A methionine on a helix of the target, FlgC from Buchnera aphidicola, lies amid a cluster of the starting binder's hydrophobic side chains. FlgC is a rod protein of the flagellar basal body, and the binder is a 74-residue, three-helix minibinder. All structures and binding outcomes here are computed, and none has been tested by experiment.

Target: MSLFGILDIVGSAMDAQIKKMLTFSSNIANAEKFINKNGQFSPYVSKKVILKPDTKFGKYTNGVKVDKIINNPSPFKVVYNPDSPLANSKGYAPTSNVNIISEMIHNISTSHDYQADAAIINTIKYMILKTLSVGS

Starting binder: SEPRTEAILREFRGYQDRLLSNDADARQQAVEESFDLLRRYLREGDAAERAAAREAWIRFLGQLLRKALERMAQ

Folding the sequences together gives this model.
Amino acid sequence: MSLFGILDIVGSAMDAQIKKMLTFSSNIANAEKFINKNGQFSPYVSKKVILKPDTKFGKYTNGVKVDKIINNPSPFKVVYNPDSPLANSKGYAPTSNVNIISEMIHNISTSHDYQADAAIINTIKYMILKTLSVGS
Amino acid sequence: SEPRTEAILREFRGYQDRLLSNDADARQQAVEESFDLLRRYLREGDAAERAAAREAWIRFLGQLLRKALERMAQ
């Protein structure tokens, strides 16, 4: 594996972590919002990052990259909220499938993990770049 | 030679835990110490030992990155 291959893996891993953080933050920020599609309102659907191996670097050295961001397939929660614009005649309305407490915990944990992971990955990047200056 | 390369790689691996540590001071010290070891091999080794040290160092960097990525996947 070349030094330039290692640098590409580092960039891929950092991009994936950033995308995860943005997705958790978006879920929290939009948890109580409604989506208007063609005049029909529905609760916000939480998003989920799907990662996959980046195998371009060999079978023993797998990077990580974002495959896609999908809608979380969990059903909407139904709550008693007669003031909701989506409430039925009995006062029950759908609300988003975002678990606010779970998303807050994941956001805090991911932010701490990103800071720690970024520092370690930046150290490895520094060592790779310095190795090029020691070369020959 | 492959036996020389593996012996030198084991020496570099002695720094792996500190380089993967959340402790920034421990990481920085391990960076400095591991490069000092590499430079000693490149300065003091014969041609075969210098080649083995370069190969061992590149393998070490690859293994270090693999471990860091495995940590992120957890």
């Amino acid at each position: 594996m070349s030094l330039f291959g290692i640098l590409d893996i580092v960039g891929s891993a950092m991009d994936a972590q950033i995308k995860k953080m943005l997705t958790f933050s978006s879920n929290i920020a939009n948890a109580e919002k409604f989506i208007n599609k063609n005049g029909q309102f529905s609760p916000y659907v939480s998003k989920k990052v799907i990662l996959k191996p980046d195998t371009k670097f060999g079978k023993y050295t797998n990077g990580v990259k974002v495959d896609k961001i999908i809608n979380n397939p969990s059903p909407f929660k139904v709550v008693y909220n007669p003031d909701s614009p989506l409430a039925n005649s009995k006062g029950y309305a759908p609300t988003s499938n975002v678990n606010i407490i779970s998303e807050m915990i994941h956001n805090i944990s991911t932010s701490h993990d990103y800071q720690a992971d970024a520092a370690i990955i930046n150290t490895i990047k520094y060592m790779i770049l310095k190795t090029l200056s020691v070369g020959s | 030679s492959e036996p020389r390369t593996e012996a030198i790689l084991r020496e570099f691996r002695g720094y792996q835990d500190r380089l993967l540590s959340n402790d920034a001071d421990a990481r920085q010290q391990a960076v400095e110490e591991s490069f000092d070891l590499l430079r000693r091999y490149l300065r003091e080794g014969d041609a075969a030992e210098r080649a083995a040290a370069r190969e061992a160092w590149i393998r070490f960097l690859g293994q270090l990155l693999r471990k860091a990525l495995e940590r992120m996947a957890q």

The methionine is target Met127, surrounded by binder Leu19, Val31, Phe35, Trp57, Leu61 and Leu64. Each variant is made from, and compared with, the best design so far, called the parent.

## Position 65

Should Leu65 to Ile be adopted, the target is predicted to be held more tightly. On the binder's third helix, leucine touches target Ile6, Ile9, Val10 and Ile124, and isoleucine keeps all but Ile9. Binder Met72 also shifts, trading target Asp117 and Ile121 for Ala16 and a backbone hydrogen bond to Lys20. Branching nearer the backbone may seat the helix better. This variant becomes the parent.

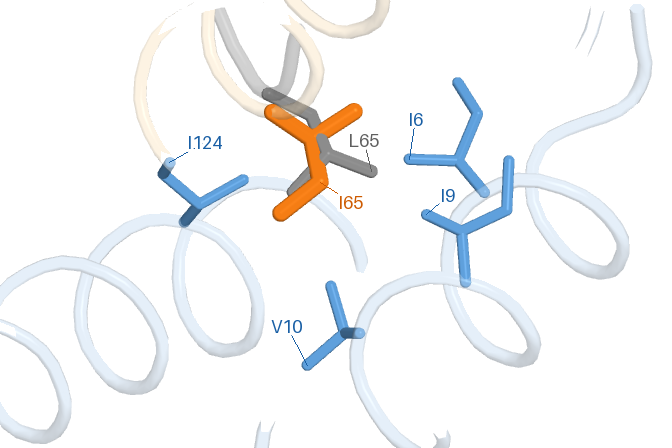
Leu65 to Ile, with the old side chain gray, the new one orange, and target Ile6, Ile9, Val10 and Ile124 blue. The close-ups each come from a single predicted structure, whose polar contacts are dashed; a bond that most other predictions lack is treated as absent in the text.

## Positions 5 and 16

The binder with Thr5 to Val and Gln16 to Ala is predicted to outbind the parent. Neither first-helix position touches the target steadily, before or after, so contacts do not explain the gain. Both changes are carried forward, their separate effects unknown.

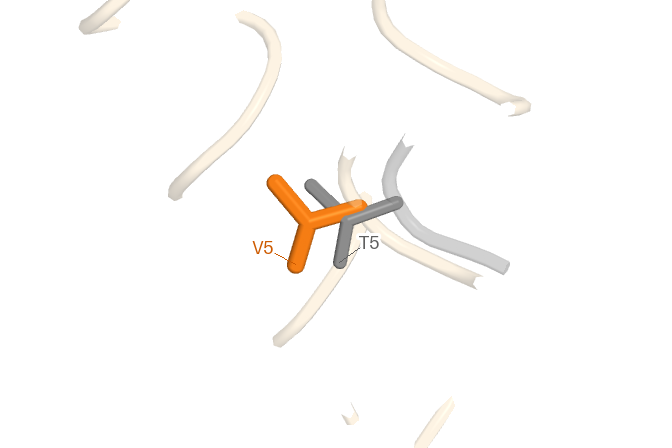
Thr5 to Val, with no target residue close enough to draw.

## Position 20

The Leu20 to Phe variant is a worse predicted binder than the parent. Leucine, on the first helix, grazes target Ile120 and Ile124. The ring settles against Ile120, but binder Asn22, Arg27 and Met72 lose target Ala116, Ala119 and Ala16, respectively. Its bulk may displace the binder, and leucine stays.

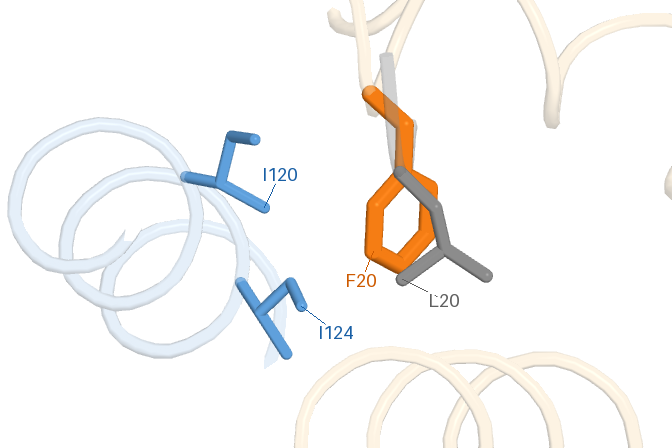
Leu20 to Phe beside target Ile120 and Ile124.

## Position 69

Following Leu69 to Ile, the binder is expected to bind much more tightly. In this parent and the variant alike, the third-helix residue meets target Ala13, Gly63 and Val64, while binder Arg27 loses target Ala119. These contacts do not explain the gain, though isoleucine's shape may suit the small residues here. The change joins the parent.

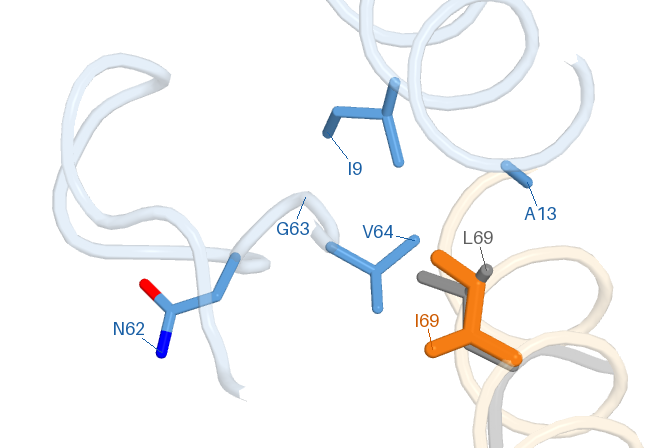
Leu69 to Ile near target Ile9, Ala13, Asn62, Gly63 and Val64.

## Positions 42 and 64

Should Leu42 to Phe and Leu64 to Arg be adopted, the predicted hold is far weaker. Second-helix Leu42 only brushes target Val134, whereas third-helix Leu64 lies against target Ile124 and Met127. The variant has no reliable docked model. Burying a charge is a plausible cause, but the changes are untested separately, and both are dropped.

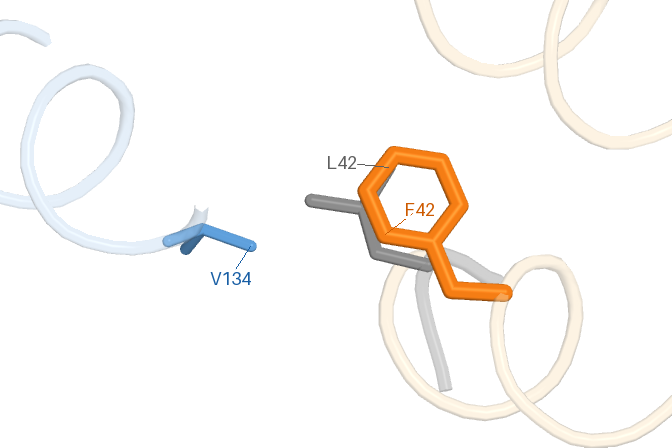
Leu42 to Phe beside target Val134.

## Position 72

The binder with Met72 to Asn falls far short of the parent in predicted binding. At the far end of the third helix, methionine spans target Ala13, Ala16, Gln17, Asp117 and Ile121, and its backbone hydrogen bonds to Lys20. Asparagine makes no steady contact, and binder Asn22, Ile65 and Ile69 lose contacts too. It is probably too short and polar, so methionine stays.

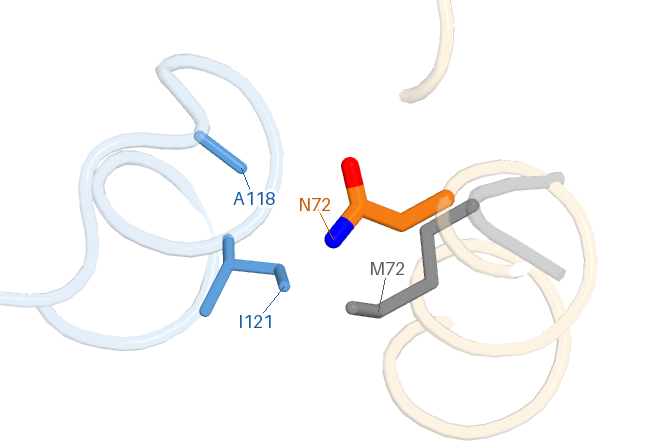
Met72 to Asn near target Ala118 and Ile121, with the old binder laid onto the new pose.

## Position 69 again

The Ile69 to Val variant is computed to be a worse binder than the parent. Valine, one carbon smaller, keeps target Val64 but loses Ala13 and Gly63. Taken with the leucine result, this suggests that both reach and branching matter. Isoleucine stays.

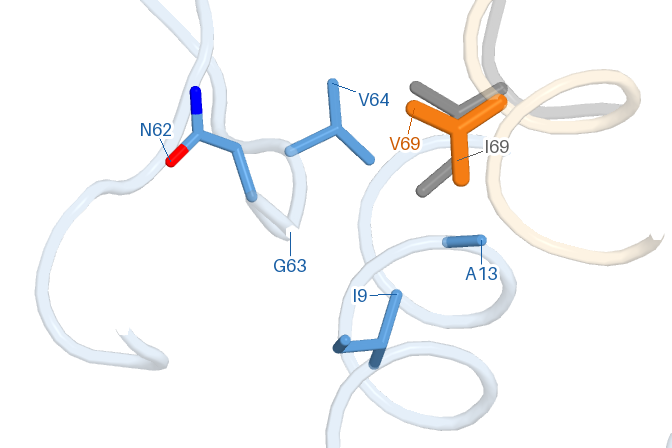
Ile69 to Val near target Ile9, Ala13, Asn62, Gly63 and Val64.

## Positions 64 and 69

Following Leu64 to Gln and Ile69 to Gln, predicted binding is far weaker. The parent's side chains cover target Ile124 and Met127, and Ala13, Gly63 and Val64, respectively, while the variant cannot be placed with confidence. Amides likely pay for shedding water against these nonpolar surfaces. Neither is kept.

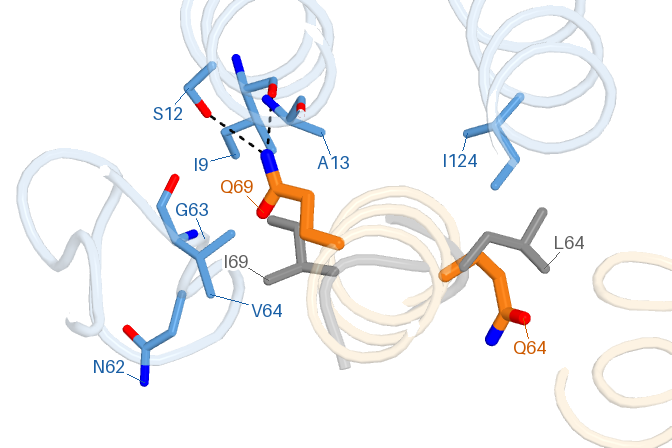
Leu64 to Gln and Ile69 to Gln among target Ile9, Ser12, Ala13, Asn62, Gly63, Val64 and Ile124.

## Positions 58 and 72

Should Ile58 to Asp and Met72 to Leu be adopted, the target is expected to be held far more weakly. On the third helix, aspartate gives up isoleucine's hydrophobic contact with target Leu3. Leucine keeps target Ala13, Asp117 and Ile121 but loses Ala16, Gln17 and the Lys20 hydrogen bond, and contacts shift elsewhere. Either change could be responsible, and the parent stands.

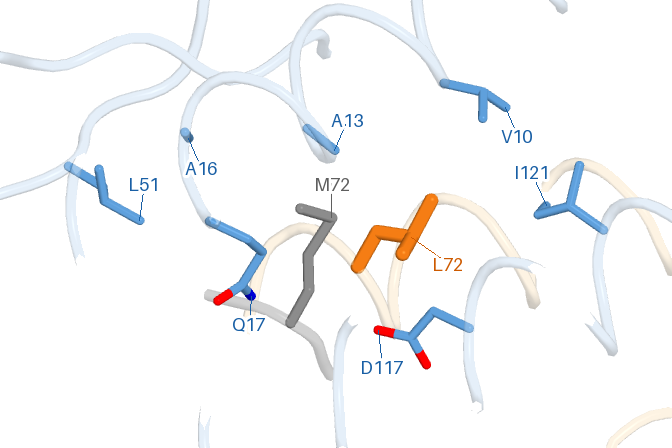
Met72 to Leu amid target Val10, Ala13, Ala16, Gln17, Leu51, Asp117 and Ile121.

## Position 61

The binder with Leu61 to Tyr is predicted to underperform the parent by a wide margin. Leucine fits against target Met127 and Ile128 from the third helix, while tyrosine yields no dependable complex. This snug, nonpolar spot probably cannot take a large ring with a hydroxyl. Leucine stays.

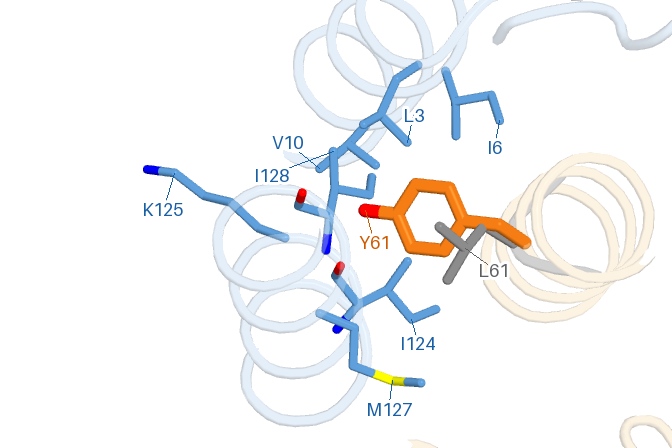
Leu61 to Tyr, laid onto the parent's pose, among target Leu3, Ile6, Val10, Ile124, Lys125, Met127 and Ile128.

## Positions 19 and 20

The variant with Leu19 to Ala and Leu20 to Ile is a far worse predicted binder. In the parent's first helix, Leu19 rests on target Met127 and Leu20 skims Ile120 and Ile124. The variant's placement is uncertain. Alanine may leave a gap beside Met127, though isoleucine could also contribute. Both leucines stay.

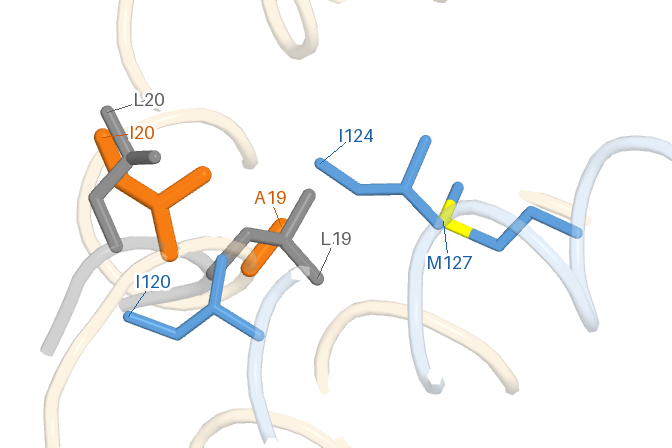
Leu19 to Ala and Leu20 to Ile beside target Ile120, Ile124 and Met127.

## Position 65 again

Following Ile65 to Leu, the binder is modelled to bind less tightly. In this parent isoleucine meets target Ile9, Val10 and Ile124. Leucine adds Ile6, but binder Ile69 loses target Gly63. Touching more residues need not mean fitting better, and isoleucine is retained.

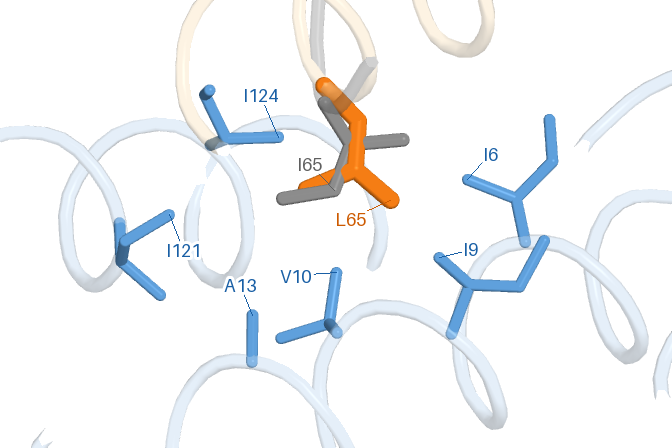
Ile65 to Leu among target Ile6, Ile9, Val10, Ala13, Ile121 and Ile124.

## Positions 35 and 61

Should Phe35 to Leu and Leu61 to Ile be adopted, the computed hold is far weaker. Second-helix Phe35 covers target Met127, Lys130 and Val134, and Leu61 meets Met127 and Ile128. No trustworthy arrangement emerges for the variant. Losing the ring, moving the branch, or both may spoil the fit around Met127. Neither is kept.

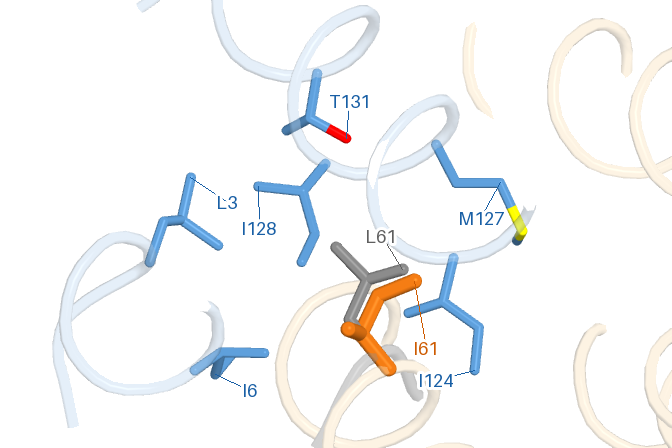
Leu61 to Ile among target Leu3, Ile6, Ile124, Met127, Ile128 and Thr131.

## Positions 61 and 72

The binder with Leu61 to Ile and Met72 to Arg is expected to trail the parent badly. The changes alter the residues facing target Met127 and Ile128 and the patch around Ala13 and Ile121. Arginine could in principle pair with target Asp117, but no reliable model supports this. The cause cannot be assigned, and both are dropped.

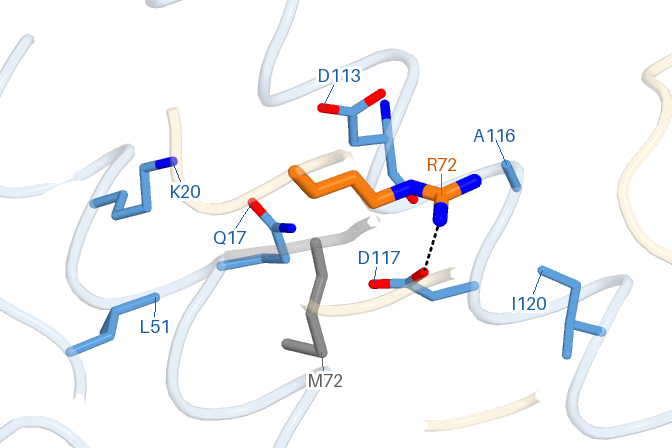
Met72 to Arg near target Gln17, Lys20, Leu51, Asp113, Ala116, Asp117 and Ile120.

## Positions 34 and 72

The variant with Ser34 to Leu and Met72 to Lys is computed to be a far worse binder, and its docking is uncertain. Second-helix Ser34 just reaches target Met127, where leucine might crowd the cluster. Lysine brings a charge to methionine's partly nonpolar patch, near target Lys20. Either could hurt, and the parent stands.

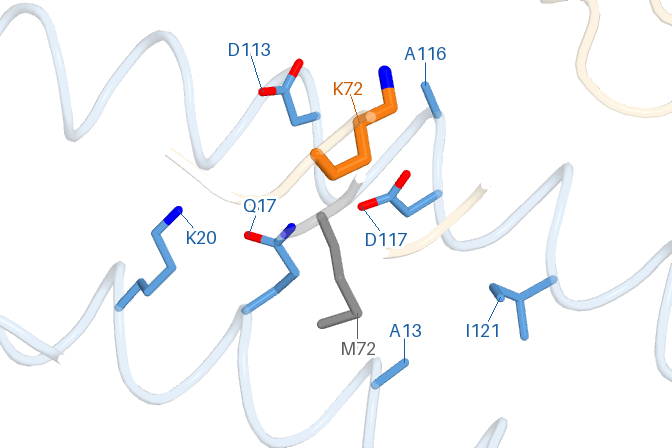
Met72 to Lys near target Ala13, Gln17, Lys20, Asp113, Ala116, Asp117 and Ile121.

## Positions 58 and 72 again

Following Ile58 to Phe and Met72 to Val, predicted binding is far weaker. Phenylalanine keeps target Leu3 and adds Thr131, but valine retains only Gln17 of methionine's partners. Binder Ile69 trades target Ala13 and Gly63 for Ile9. Valine's short reach is a likely cause, though the ring may share the blame. Neither is kept.

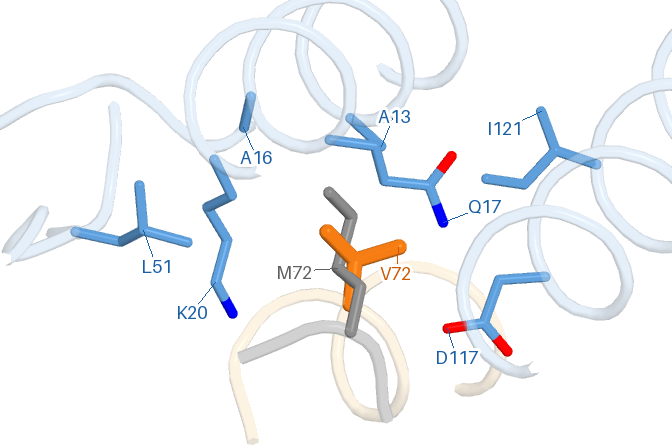
Met72 to Val amid target Ala13, Ala16, Gln17, Lys20, Leu51, Asp117 and Ile121.

## What the target favors

The best design combines Thr5 to Val, Gln16 to Ala, Leu65 to Ile and Leu69 to Ile. It is predicted to bind far better than the start, with a confidently modelled interface.

Final binder: SEPRVEAILREFRGYADRLLSNDADARQQAVEESFDLLRRYLREGDAAERAAAREAWIRFLGQLIRKAIERMAQ

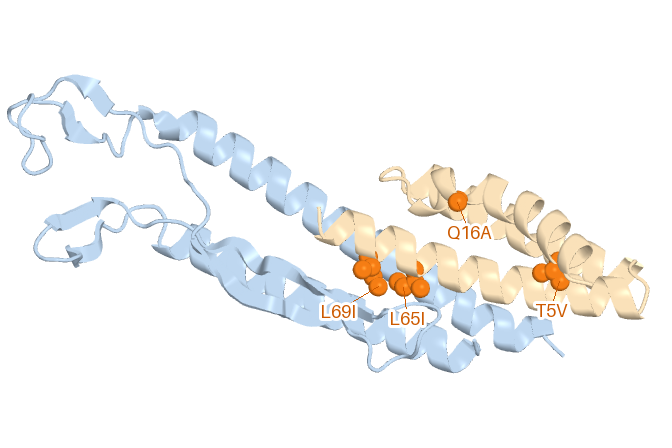
The final complex, with the target pale blue, the binder pale orange, and side chains that differ from the start as orange spheres.

The predictions favor a hydrophobic collar around target Met127, formed by binder Leu19, Val31, Phe35, Trp57, Leu61 and Leu64. Along the third helix they favor isoleucine at 65 against target Ile9, Val10 and Ile124, isoleucine at 69 against Ala13, Gly63 and Val64, and a long, flexible, uncharged methionine at 72. Binder Ile58 covers target Leu3. Binder Trp57 hydrogen bonds to target Thr131 and binder Arg71 forms a salt bridge with target Asp117, though neither binder residue is varied here.

The predictions disfavor phenylalanine at binder position 20, tyrosine at 61, valine at 69 and asparagine at 72. Less certainly, because the evidence comes from paired changes, they also argue against polar or charged side chains at 58, 64 and 69, and against other replacements for Met72.